# Fitting a helical minibinder to MraZ

How can a small protein cover greasy side chains while accommodating the polar and charged groups beside them? This site on MraZ, a transcriptional regulator from Bacteroidota, poses that problem: its helices and loops mix leucines and phenylalanines with asparagines and acidic residues.

Target sequence: MTSLIGNIEAKVDAKGRAFVPAQFRRQLQDETKFILRKGLFHDCLVLYTEQAWNDIITVLRNNLSRWNRREEQIFRQFVAEADRIELEENGRMLIPKRYIDALQIDKDIRFVGADTVIEIWPINKVENTFIDADNFALEIENLMNIGKSTKD

Starting binder, 64 residues long: SELEELLSRFTRRAKNFQKRLDDALDNADGLSEDEIEEIERKKRAAVTVFKEFKEAMMKEIQKQ

Every structure here, and every judgment that a swap strengthens, weakens or preserves binding, comes from computation rather than measurement. Each step modifies the best binder so far, called the current lead.

## 1. Arg13→Lys, Glu37→Ala, Lys42→Leu

Predicted affinity decreases sharply. In the starting binder, Arg13 on helix 1 hydrogen-bonds to the backbone of target Asn63 and forms a salt bridge with target Glu71. On helix 2, Lys42 rests against target Thr58, while Glu37 makes little contact. The variant cannot be placed reliably, but lysine may be unable to reproduce arginine's two-way link.

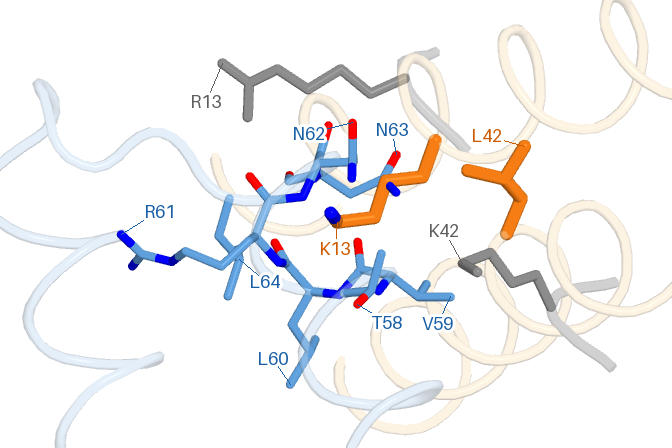
Arg13→Lys and Lys42→Leu are overlaid on the earlier pose near target Thr58 and Asn63, with old side chains gray, new ones orange and target residues blue. Dashes in these pictures mark polar contacts in a single prediction; a bond that most other predictions lack is treated as absent in the text.

## 2. Arg41→Thr, Phe50→Leu, Glu55→Asn

These helix 2 swaps are predicted to impair binding. Leu50 and Asn55 keep their predecessors' partners, but Thr41 gives up arginine's contact with target Gln51 and its salt bridge to target Asp55. That lost charge pair is a plausible cause.

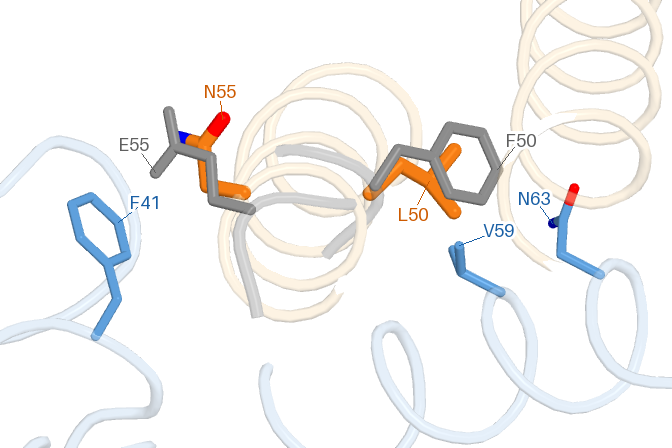
Phe50→Leu and Glu55→Asn appear beside target Phe41, Val59 and Asn63.

## 3. Arg9→Phe, Phe53→Lys, Ala56→Lys

Predicted affinity is far lower, and no dependable pose emerges. Binder Arg9 pairs with target Glu71, while binder Phe53 nestles among target Leu40, Leu60, Ile74 and Phe78, with Ala56 at the fringe. Removing a salt bridge and pushing charge into a greasy patch could both be costly.

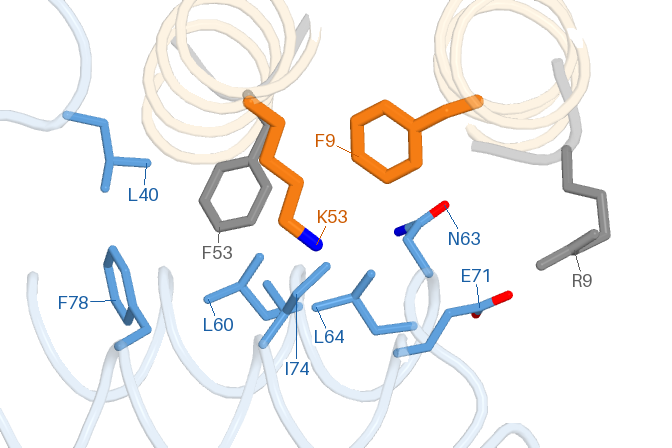
Phe53→Lys and Arg9→Phe are overlaid on the earlier pose near target Leu60, Glu71 and Phe78.

## 4. Phe10→Leu, Arg13→Val, Glu37→Asp

This trio is predicted to impair binding severely. In the current lead, Phe10 leans on target Leu64. The new contacts are uncertain, but valine cannot supply Arg13's polar links to target Asn63 and Glu71, which may explain the drop.

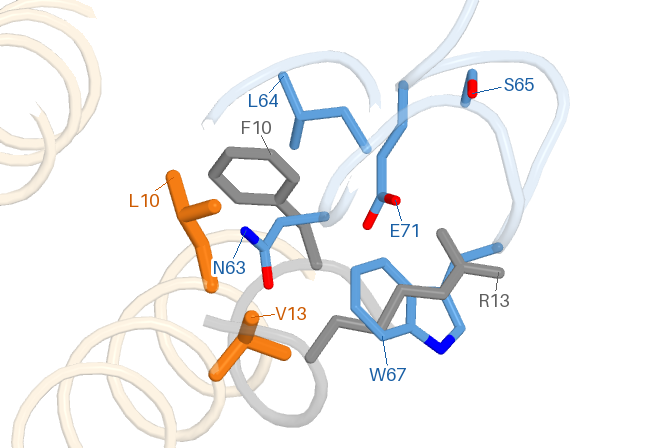
Arg13→Val and Phe10→Leu are shown with target Asn63, Leu64 and Glu71.

## 5. Glu37→Ile, Lys59→Glu

Predicted affinity increases, and this variant becomes the current lead. On helix 2, Glu59 settles against target Phe41, which lysine only grazes, and binder Ala56 gains contact with target Leu40. Ile37 has no steady partner. Closer packing on this target loop may help, though neither swap is tested alone.

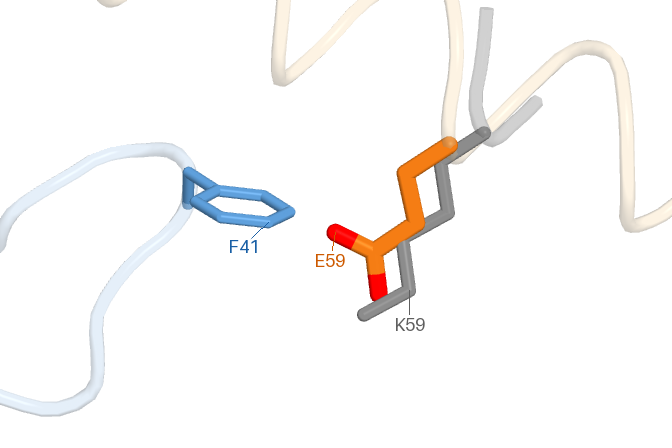
Lys59→Glu appears beside target Phe41.

## 6. Arg9→Tyr, Arg41→Trp, Arg44→Ser

Predicted affinity decreases steeply. In the current lead, these arginines form salt bridges with target Glu71, Asp55 and Asp115, respectively. The variant has no trustworthy pose, but its neutral replacements presumably leave those acids without partners.

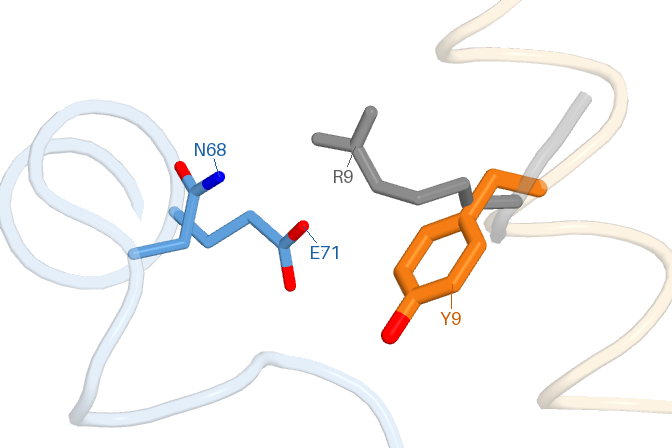
Arg9→Tyr is overlaid on the earlier pose near target Asn68 and Glu71.

## 7. Leu6→Tyr, Phe17→Leu, Phe50→His

The result is much lower predicted affinity. Binder position 6 trades target Glu71 for Arg70. Both original phenylalanines cover target Val59 and Asn63; Leu17 no longer reaches Asn63, and the more polar His50 has no steady contact. Uncovering this target helix probably contributes.

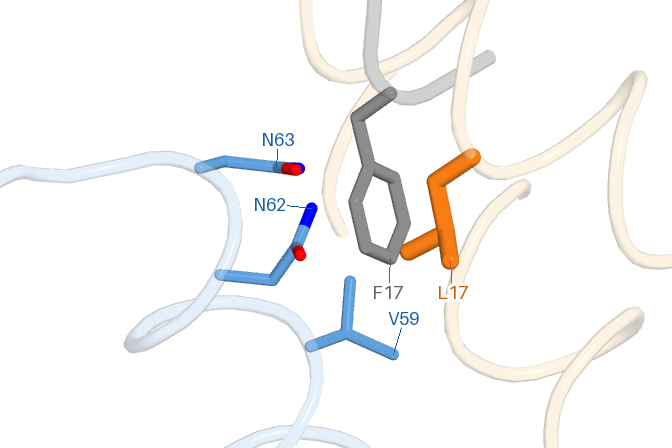
Phe17→Leu is shown with target Val59, Asn62 and Asn63.

## 8. Arg13→Gln, Phe17→Gln, Ala46→Leu

Together these are predicted to impair binding greatly. Both glutamines hydrogen-bond to target Asn63, but Arg13's salt bridge and Phe17's packing disappear. Leu46 only brushes target Val59, where alanine sits snugly, and the binder shifts, stripping Phe53 of much of its packing. New hydrogen bonds apparently cannot repay those losses.

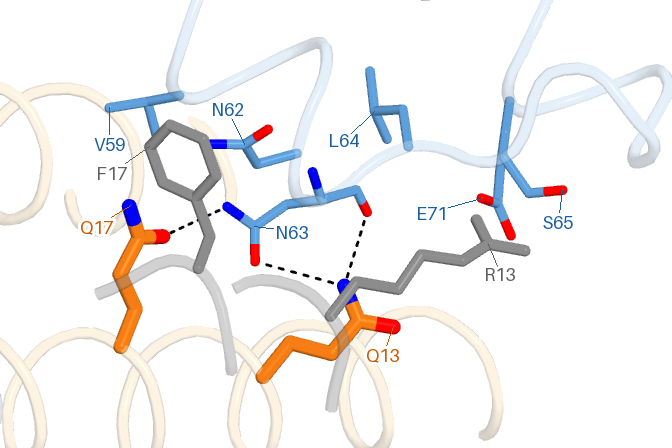
Arg13→Gln and Phe17→Gln appear near target Val59, Asn63 and Glu71.

## 9. Arg13→Gln, Phe17→Trp

Predicted affinity is lower. Gln13 hydrogen-bonds to target Asn63 but lacks the charge to pair with target Glu71. In the shifted pose, Trp17 finds no lasting contact, suggesting that a larger ring need not cover more surface.

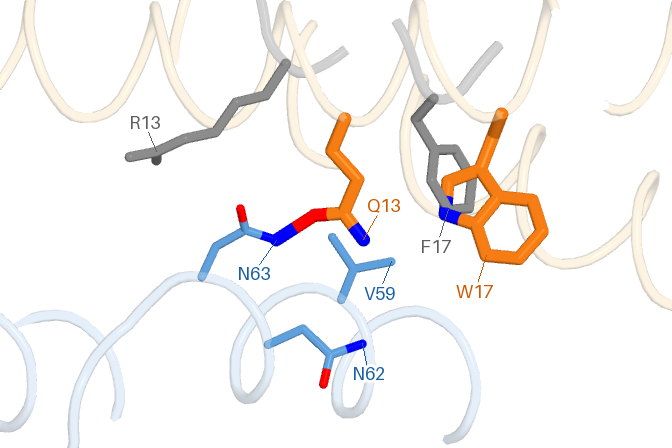
Arg13→Gln and Phe17→Trp are shown near target Val59, Asn62 and Asn63, with the old binder overlaid on the new pose.

## 10. Phe17→Tyr, Lys19→Arg, Glu52→Trp

These swaps are predicted to improve binding, and all carry forward. On helix 2, Glu52 offers a salt bridge to target Arg37 and a hydrogen bond to the backbone of target Leu40. Trp52 sacrifices both but spreads across target Leu40, Phe41 and Phe78 as the pose adjusts. Tyr17 retains target Val59 and Asn62, and position 19 stays out of contact. Burying hydrophobic surface under tryptophan is the likeliest benefit, though it is not isolated.

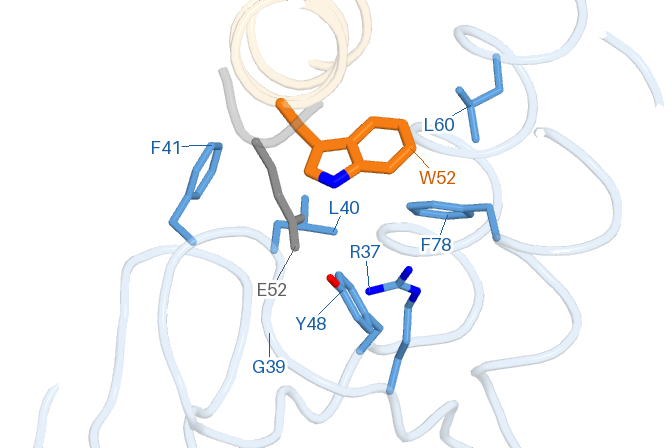
Glu52→Trp appears among target Arg37, Leu40, Phe41 and Phe78.

## 11. Tyr17→Leu, Trp52→Asp

Predicted affinity decreases. Leu17 keeps tyrosine's partners, whereas the small, charged Asp52 scarcely reaches target Leu40 and leaves target Phe41 and Phe78 altogether. This supports the idea that the patch suits a broad ring.

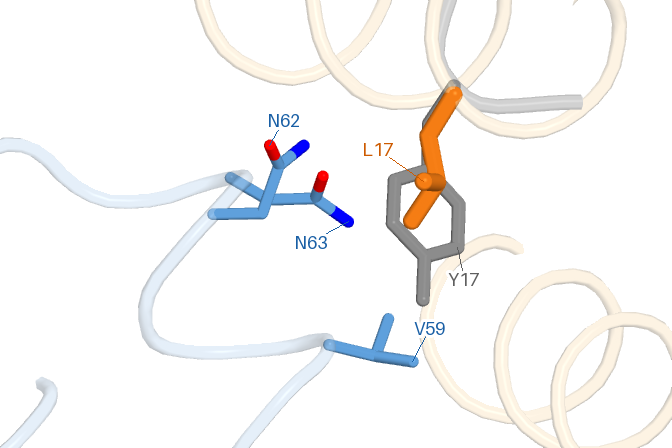
Tyr17→Leu is shown near target Val59, Asn62 and Asn63, with the old binder overlaid on the new pose.

## 12. Leu6→Tyr, Ala46→Ile

This pair is predicted to impair binding heavily. Binder Leu6 lies against target Glu71, and binder Ala46 against target Val59. Larger side chains might crowd these spots, but without a reliable pose the cause stays open.

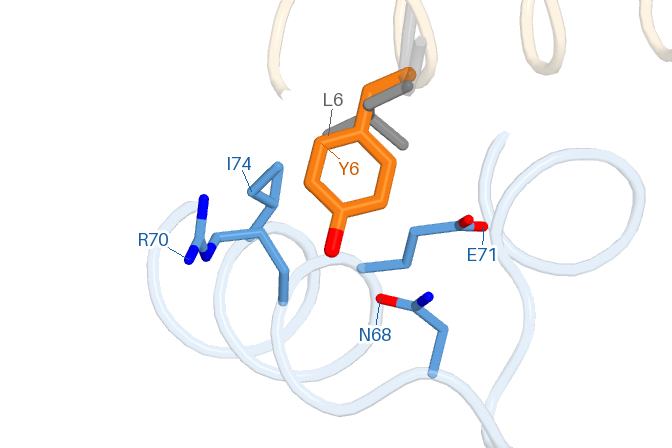
Leu6→Tyr is overlaid on the earlier pose near target Arg70, Glu71 and Ile74.

## 13. Tyr17→Asp, Val49→Met, Phe50→Leu

Here predicted affinity is lower. Met49 keeps valine's hydrophobic contacts and adds target Phe78. However, Asp17 exchanges ring packing for a hydrogen bond to target Asn63, Leu50 disengages, and binder Arg13 loses its salt bridge as the pose moves. These losses seem to outweigh methionine's reach.

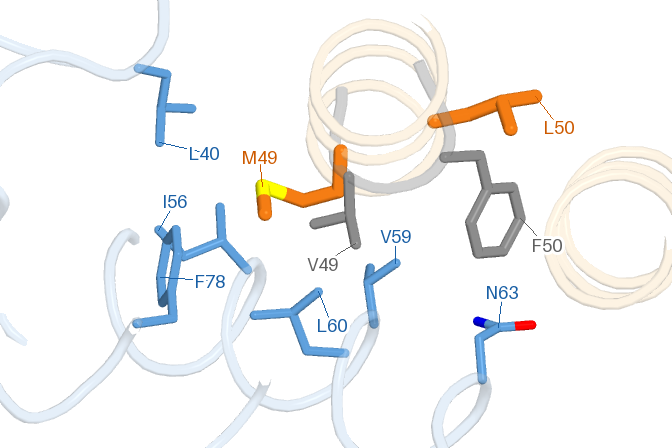
Val49→Met and Phe50→Leu appear with target Ile56, Val59, Leu60 and Phe78.

## 14. Arg9→Glu, Phe10→Met, Phe53→Thr

A large decrease in predicted affinity follows. Met10 touches target Leu64, Glu71 and Ile74, but neither Glu9 nor Thr53 holds a steady contact. The likely costs are Arg9's salt bridge to target Glu71 and Phe53's packing against target Leu64 and Ile74.

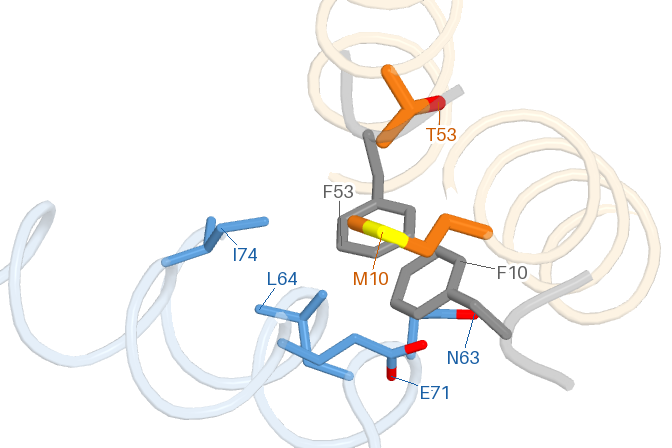
Phe10→Met and Phe53→Thr are shown beside target Leu64, Glu71 and Ile74.

## 15. Leu3→Asp, Phe10→Leu, Glu59→Arg

Predicted affinity is higher, giving a new current lead. Early in helix 1, Asp3 forms a salt bridge with target Arg70, which leucine merely skims. Leu10 keeps target Leu64 and trades target Asn63 for Glu71. Late in helix 2, where Glu59 has by now lost contact, Arg59 lies against target Phe41 and hydrogen-bonds to its backbone. The repositioned binder may benefit from anchors at both ends, though the swaps' contributions cannot be separated.

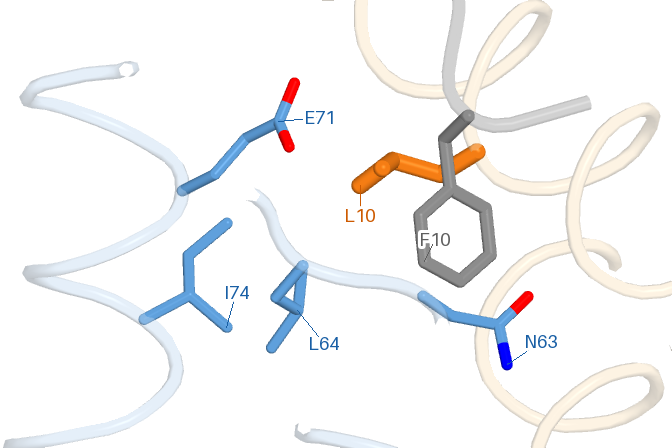
Phe10→Leu appears near target Asn63, Leu64 and Glu71.

## 16. Asp3→Glu, Tyr17→Leu, Arg59→Gln

Predicted affinity decreases markedly. Glu3 preserves the bridge to target Arg70, but Leu17 loses target Asn62 and Asn63, and Gln59 only grazes target Phe41. The binder shifts, and its Arg9 salt bridge breaks. Several weakened anchors probably add up.

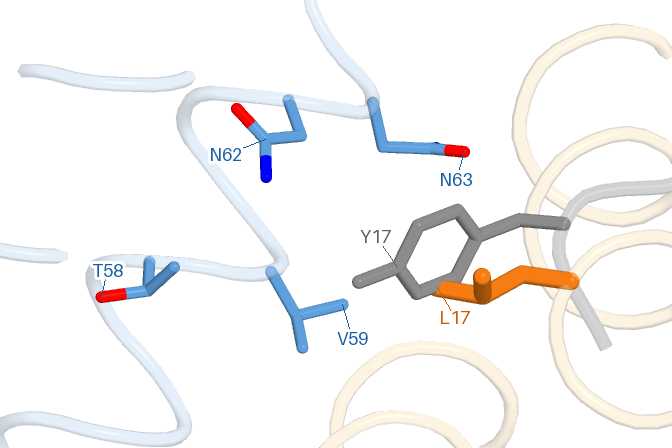
Tyr17→Leu is shown with target Val59, Asn62 and Asn63.

## What MraZ wants from a binder

The best design comes from step 15, with predicted affinity far higher than at the start and a confidently modelled interface. It carries Leu3→Asp, Phe10→Leu, Phe17→Tyr, Lys19→Arg, Glu37→Ile, Glu52→Trp and Lys59→Arg.

Final sequence: SEDEELLSRLTRRAKNYQRRLDDALDNADGLSEDEIIEIERKKRAAVTVFKWFKEAMMREIQKQ

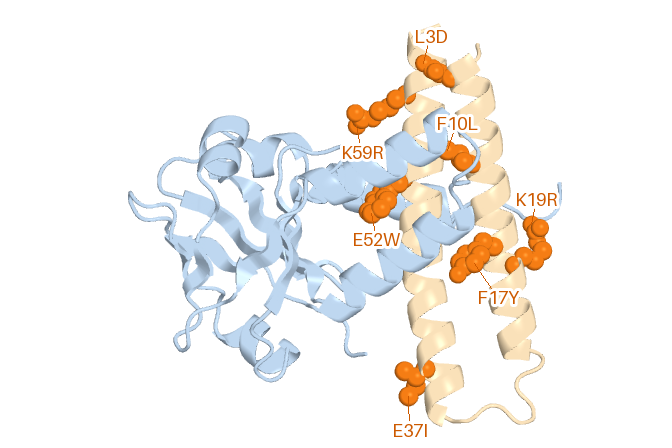
The final complex shows the target in pale blue and the binder in pale orange, with side chains that differ from the start as orange spheres.

Because swaps always come in groups, preferences at single positions are inferences. On helix 1, the predictions favor an acid at position 3 facing target Arg70, arginines at 9 and 13 for target Glu71, and phenylalanine or tyrosine at 17 over target Val59, Asn62 and Asn63. Leucine serves at 6 and 10.

On helix 2, they favor Arg41 opposite target Asp55, a small Ala46 against target Val59, and keeping Phe50. Trp52 covers target Leu40, Phe41 and Phe78, Phe53 meets target Leu64, and Arg59 reaches the backbone of target Phe41.

The predictions argue against removing the salt-bridging arginines, enlarging binder positions 6 or 46, and replacing the rings at 17, 50, 52 or 53 with smaller or charged side chains.